# Fitting a nanobody to a WYL domain protein

Our target is a WYL domain-containing protein from Paenibacillus, and the sequence shown may be just one domain of it. The site lies mostly on beta strands, where hydrophobic side chains sit among polar and charged ones.

Here is the target: MKMSIGQTIEMIYLDKAGKITQRTIEVRGIRDGRIRATCLSTGQPRVFLAANILSWRPVPERQHA

And here is our starting binder, a nanobody: EVQLVESGGGVVQPGGSLRLSCAASGSIFSLNAYAWYRQAPGKQRELVALISSAGNTKSADSVKGRFTISRVNAKDTVYLQMNSLRPEDTALYYCYMLDLLPGRLAEYWGQGTLVTVSS

The two are predicted to dock like this:
Amino acid sequence: MKMSIGQTIEMIYLDKAGKITQRTIEVRGIRDGRIRATCLSTGQPRVFLAANILSWRPVPERQHA
Amino acid sequence: EVQLVESGGGVVQPGGSLRLSCAASGSIFSLNAYAWYRQAPGKQRELVALISSAGNTKSADSVKGRFTISRVNAKDTVYLQMNSLRPEDTALYYCYMLDLLPGRLAEYWGQGTLVTVSS
């Protein structure tokens, strides 16, 4: 599965404090194992380490089932 | 929903080895991650090791070089190989699974398997 710039993804992320969290982000850049993104929960830019992503998927386009 | 069943715990002498297994059953969405946690009496539960859906692993500093987490996806099973065991590794070891569902994170815990390291 390949992550692309401009995608909104949801992920399980291991943060630097060792906590496991669910996050939804908009990917802005991918380089050297680092993902520059906007956190949709806060609207703030942040850098995530690809090695700390435990699982991820693109956000489904359909919001209702 | 999802059930996690650990096995492989027991009593072992210092320096010995054990292999813990955790079999997951039920409706797993397919983008799951696993971890092992442990809790000694009177202490907080702590992360021991984790393995991503892609198979990447991380371990707590206290167990690095001694414990190895692995997974076999065809069996929905995660393992913890524990080598060079020490008395401070004595704890109840819990399997933990994170399943990334659309829009949410599902968390599942096993009942635990006891590891006792003593002479």

Numbering runs sequentially along each chain, not by an antibody scheme. Every structure and outcome we discuss is computed, and none is confirmed by experiment. Each candidate is made from the best design so far, the incumbent, and compared with it.

## 1. S52W, K58T and L101Q

Our first candidate carries S52W, K58T and L101Q, and it is predicted to be a far weaker binder. In the incumbent's CDR2, S52 rests against target L54, while K58 lies on target L14 and hydrogen-bonds to target N52. Binder L101, in CDR3, only grazes the surface. No reliable pose emerges. Tryptophan may be too bulky and threonine too short, but we cannot separate their effects.

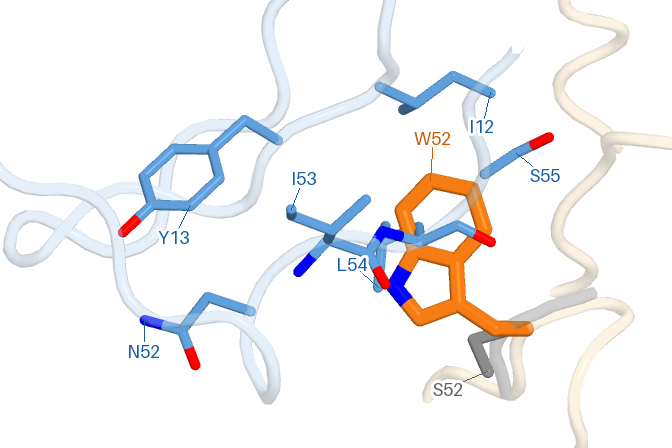
S52W laid onto the earlier pose near target N52, L54 and S55, with the old side chain gray, the new one orange and target residues blue. Here and below, any dashes link polar atoms that lie close in one sampled model; the text counts only contacts that most of the models share.

## 2. S53K and Y96F

Now the binder is changed by S53K and Y96F, with no net effect on predicted binding. Binder position 53 keeps its backbone-to-backbone hydrogen bond with target L54, which needs no particular side chain. It loses serine's additional bond there, but the lysine settles against target S55. In CDR3, F96 skims target I20 just as the tyrosine does. CDR1 gives up contacts with target S55 and R57, apparently at little overall cost.

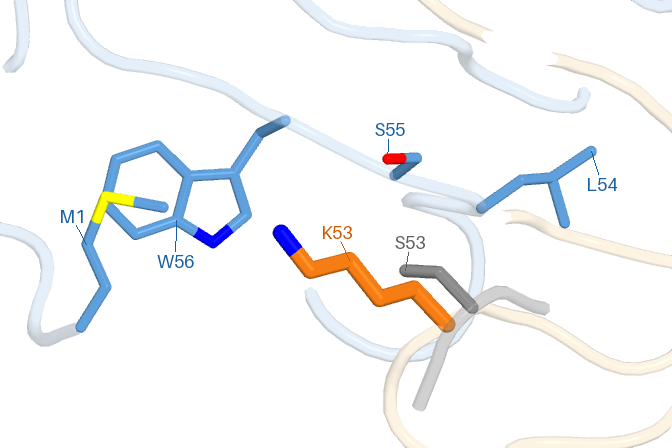
S53K beside target L54, S55 and W56.

## 3. L50M, L100W and P102D

Together, L50M, L100W and P102D strongly disfavor modelled binding. Binder L50 normally bridges target L14 and L54. Binder L100 nestles among target M11, I12, S55 and W56, with its backbone bonded to target R57, while binder P102 is peripheral. The candidate has no dependable pose. Tryptophan could overfill the space, or aspartate could repel nearby target E10.

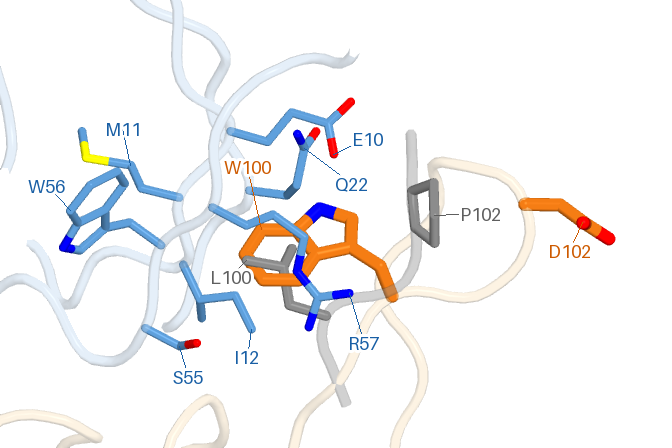
L100W and P102D near target E10, I12, W56 and R57.

## 4. P102K and L105P

For P102K with L105P, the prediction is severely impaired binding. Both sit in CDR3, where P102 hardly meets the target but L105 leans on target I12 and Q22. Moving a proline changes which backbone shapes a loop can adopt, and we also lose leucine's reach. Either might explain why no convincing complex appears.

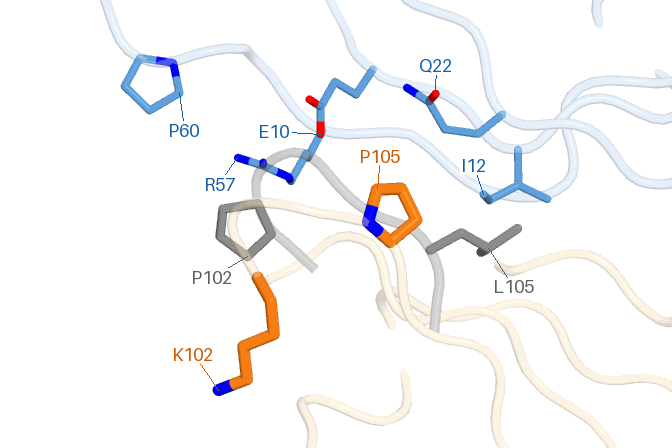
L105P and P102K near target E10, I12, Q22 and R57.

## 5. A33Y

The computed verdict on A33Y alone is a loss. This CDR1 alanine just brushes target L54, and with tyrosine the binder finds no trustworthy placement. I infer that whatever room exists here does not suit a large ring.

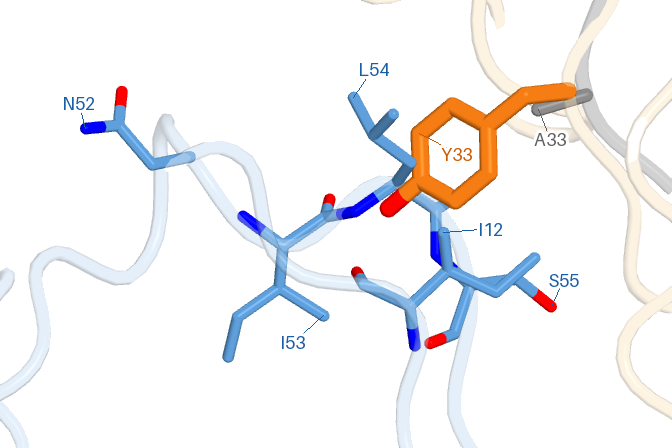
A33Y laid onto the earlier pose near target I12, L54 and S55.

## 6. L31T, A33W and S53L

Next come L31T, A33W and S53L, and the predicted consequence is a large loss. In the incumbent, L31 touches target R57 and bonds through its backbone to target S55, and S53 bonds to the backbone of target L54. The candidate's pose is uncertain. Another large ring at binder position 33 is a reasonable suspect, though the other replacements could contribute.

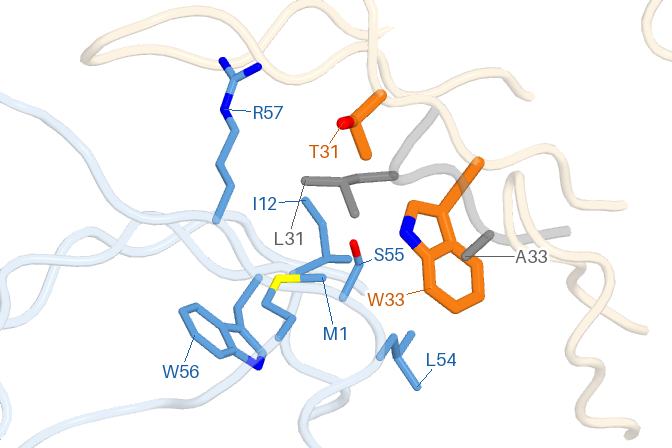
L31T and A33W near target I12, L54, S55 and R57.

## 7. F29H and L100V

Built with F29H and L100V, this candidate is expected to bind much more weakly. The incumbent's F29, in CDR1, lies against target R57, and histidine offers a smaller, more polar ring. Valine shortens the CDR3 side chain that reaches toward target M11 and W56. Lost packing is plausible, but without a reliable pose it remains a guess.

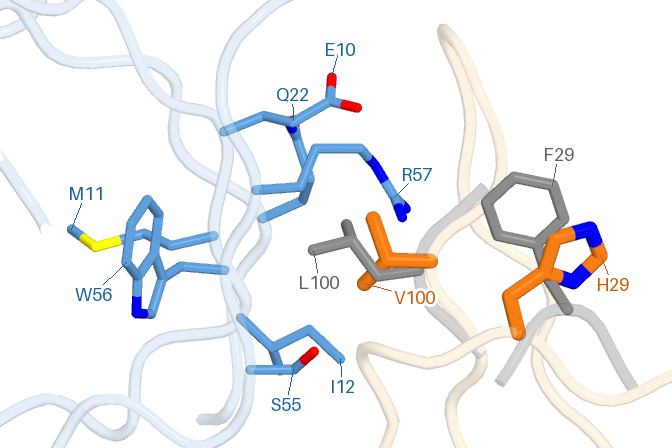
L100V and F29H laid onto the earlier pose near target M11, W56 and R57.

## 8. L100F

We change the binder by L100F alone, and predicted binding improves. Phenylalanine keeps leucine's contacts with target M11, I12, S55 and W56 and extends the packing to E10 and R57, although the backbone bond to R57 drops away. A broader, flat side chain seems to fill this patch better.

Elsewhere, binder N56 picks up target A51 and binder L105 picks up target I20. CDR1 lets go of target R57, and binder L50 slips off target L54. This is our new incumbent.

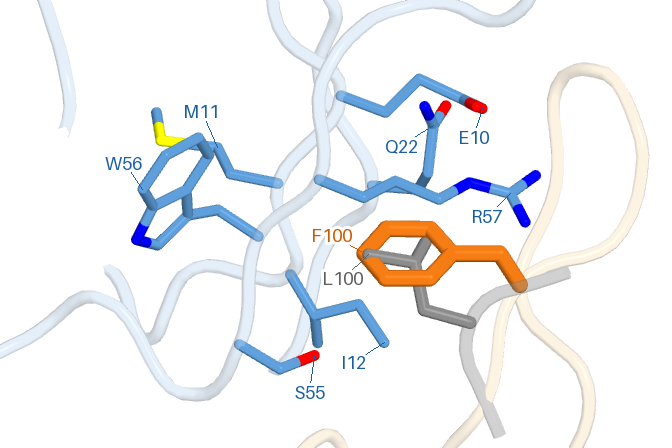
L100F among target E10, M11, I12, W56 and R57.

## 9. L31S, L98Y and F100D

The combination of L31S, L98Y and F100D heavily disfavors predicted binding, and no credible pose remains. Binder L31 is by now marginal, but L98 in CDR3 covers target I12 and I20, where tyrosine may crowd. Aspartate replaces the binder's well-packed F100 with a small charged group near target E10. That looks costly, though it is not tested alone.

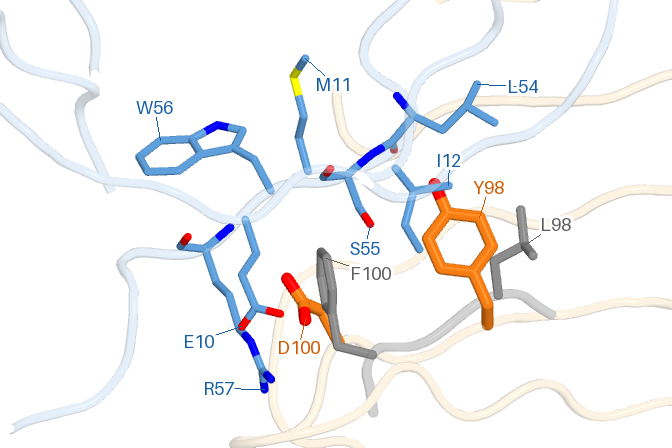
F100D and L98Y laid onto the earlier pose near target E10, I12, W56 and R57.

## 10. L31E

For L31E, the prediction is essentially unaltered binding. Leucine and glutamate both make only glancing contact with target S55. In this pose, the position appears too loosely engaged for its charge to matter.

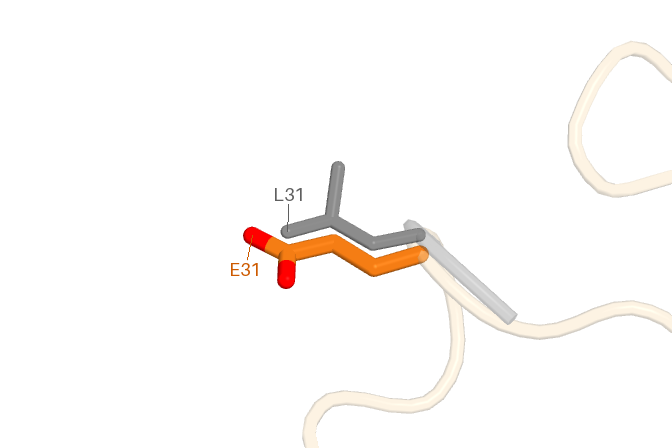
L31E, with no target residue close enough to be drawn.

## 11. A33V

The computed call on A33V is a loss. Valine touches target L54, as alanine does in this incumbent. Binder L50 regains target L54, and hydrogen bonds appear from binder S53 to target S55 and from the F100 backbone to target R57. Meanwhile, the binder's contacts from N56 to target A51 and from L105 to target I20 disappear. This exchange does not clearly explain the decline.

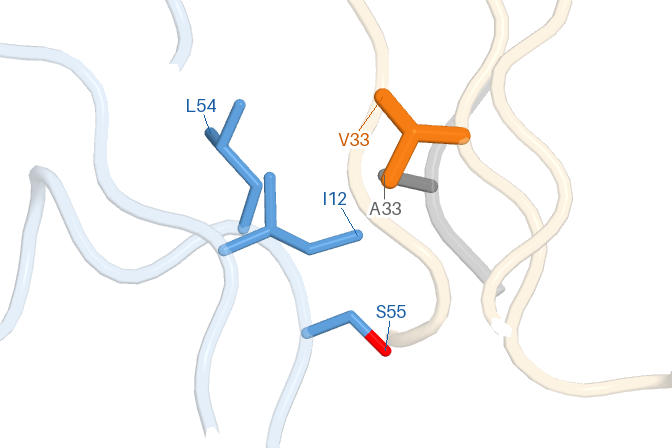
A33V beside target I12, L54 and S55.

## 12. S52T

With S52T, the predicted consequence is again a loss. Threonine adds target I53 to the existing contact with L54, and binder D99 forms a salt bridge with target R57. However, binder L50 leaves target L14. That hydrophobic contact may be worth more than the additions.

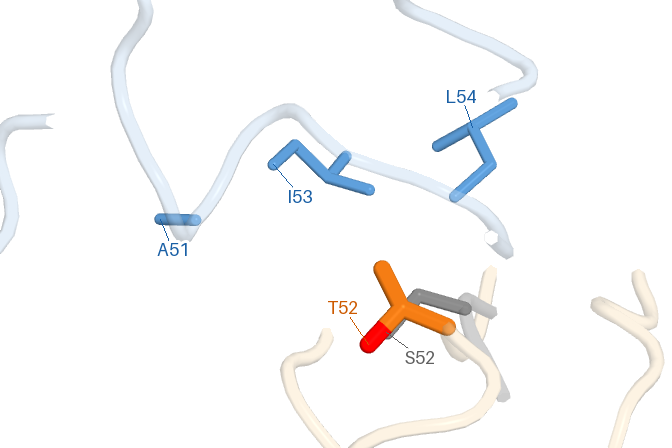
S52T beside target A51, I53 and L54.

## 13. K58R, L101M and L105F

The candidate carrying K58R, L101M and L105F is modelled as the weaker binder. Binder F105 meets the same target residues as leucine, I12, I20 and Q22, and M101 makes only faint contact. Binder R58 keeps the hydrogen bond to target N52, but both it and L50 lose target L14, and binder N56 leaves target A51. Gains at target L54, S55 and R57 apparently do not compensate. Once more, uncovering L14 accompanies a decline.

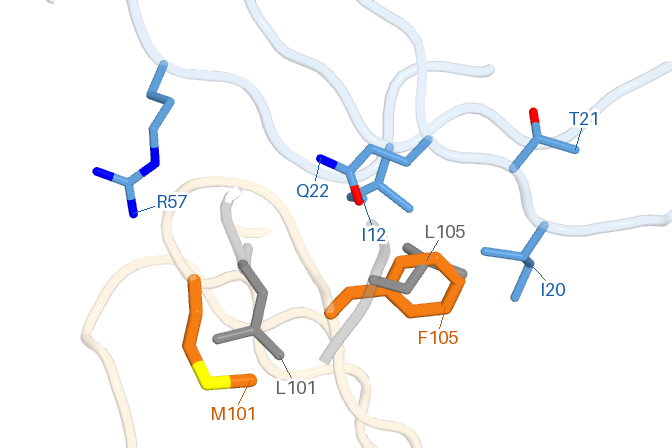
L105F and L101M near target I12, I20, Q22 and R57.

## 14. S52L

The binder is changed by S52L, and what follows is a steep drop in predicted binding, with no secure pose. Leucine might seem a natural partner for target L54, where the serine rests. But this result, alongside the tryptophan and threonine candidates, suggests that space is tight.

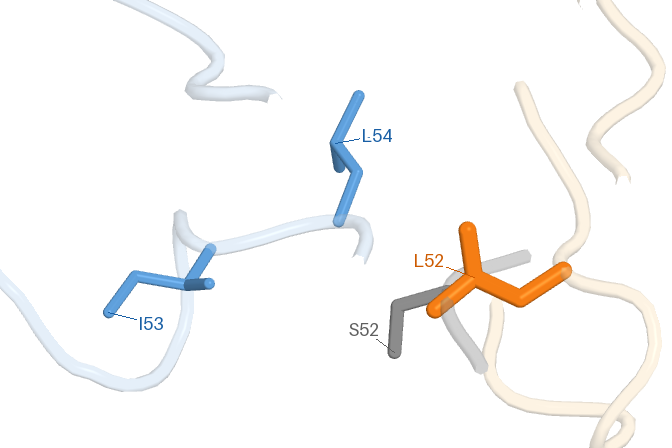
S52L beside target I53 and L54.

## 15. A33V, S52T and L98A

Taken together, A33V, S52T and L98A favor predicted binding, and we have a new incumbent. Binder V33 now reaches target I12 as well as L54, and T52 stays on L54. Binder A98 gives up target I12 and only grazes I20.

The framework joins in, with Y37 bonding to the backbone of target G18 and L47 lying against target L14. Binder L50 regains target L54, while binder S53 loses its bonds there and N56 leaves target A51.

Remember that A33V and S52T each lose on their own. Perhaps trimming the binder's L98 makes room for valine and lets the nanobody reseat, but no candidate isolates L98A.

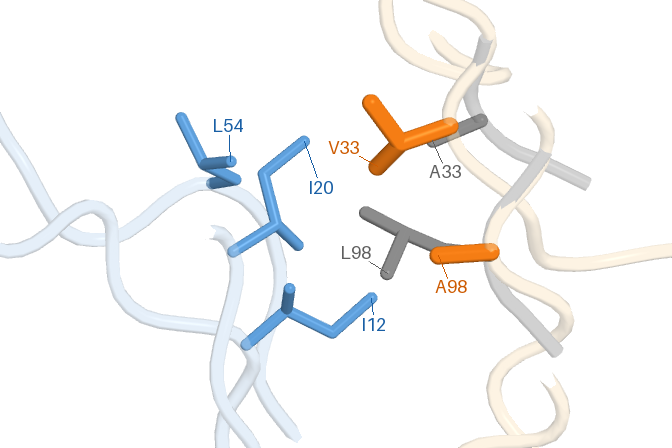
A33V and L98A near target I12, I20 and L54, with the old binder laid onto the new pose.

## 16. L31E and D99L

For L31E with D99L, the prediction is improved binding, and both are carried forward. Binder E31 makes a hydrogen bond to target S55, where leucine only brushes S55 and R57. Binder position 99, in CDR3, has no persistent target contact before or after. Glutamate may benefit from the new seating, or leucine may help shape the loop, and we cannot divide the credit.

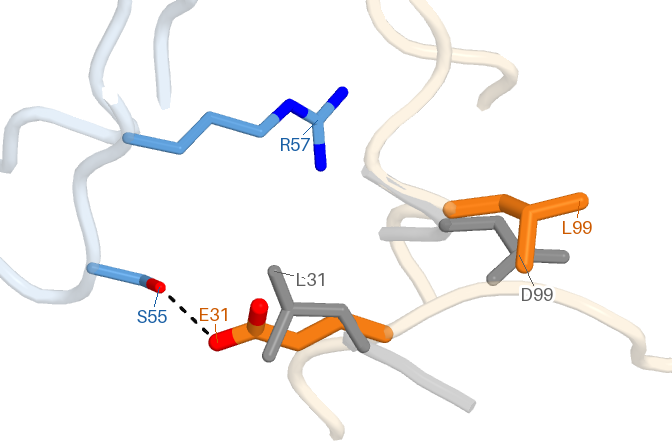
L31E and D99L near target S55 and R57.

## What this target wants

The best design carries L31E, A33V, S52T, L98A, D99L and L100F. It is predicted to bind far better than the start, with a confidently modelled interface.

Here is its sequence: EVQLVESGGGVVQPGGSLRLSCAASGSIFSENVYAWYRQAPGKQRELVALITSAGNTKSADSVKGRFTISRVNAKDTVYLQMNSLRPEDTALYYCYMALFLPGRLAEYWGQGTLVTVSS

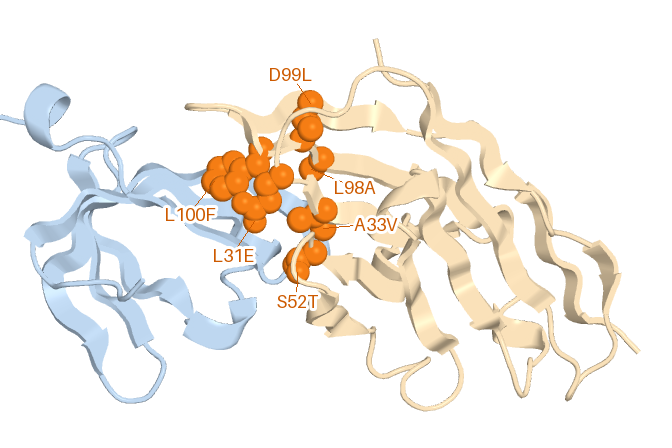
The whole final complex, with the target pale blue, the binder pale orange and side chains that differ from the start as orange spheres.

The predictions favor a CDR3 anchored by phenylalanine at position 100, spread over target E10 to I12 and S55 to R57. Beside it, binder L105 covers target I12 and I20 to Q22, and Y96 also meets I20. Target L14 and L54 seem to want aliphatic partners, supplied by binder L47, L50 and V33, with T52 and K58 also against L54.

Hydrogen bonds complete the modelled fit. The CDR3 backbone engages target E10 and R57, while binder E31, Y37 and K58 reach target S55, G18 and A51, respectively.

The predictions argue against large rings at binder position 33, bulk at 52 and leaving target L14 uncovered. More tentatively, they discourage valine, aspartate or tryptophan at 100 and proline at 105, all tried only alongside other replacements. Finally, they favor V33 and T52 together with a small residue at 98, so a replacement that loses alone can still belong in a better combination.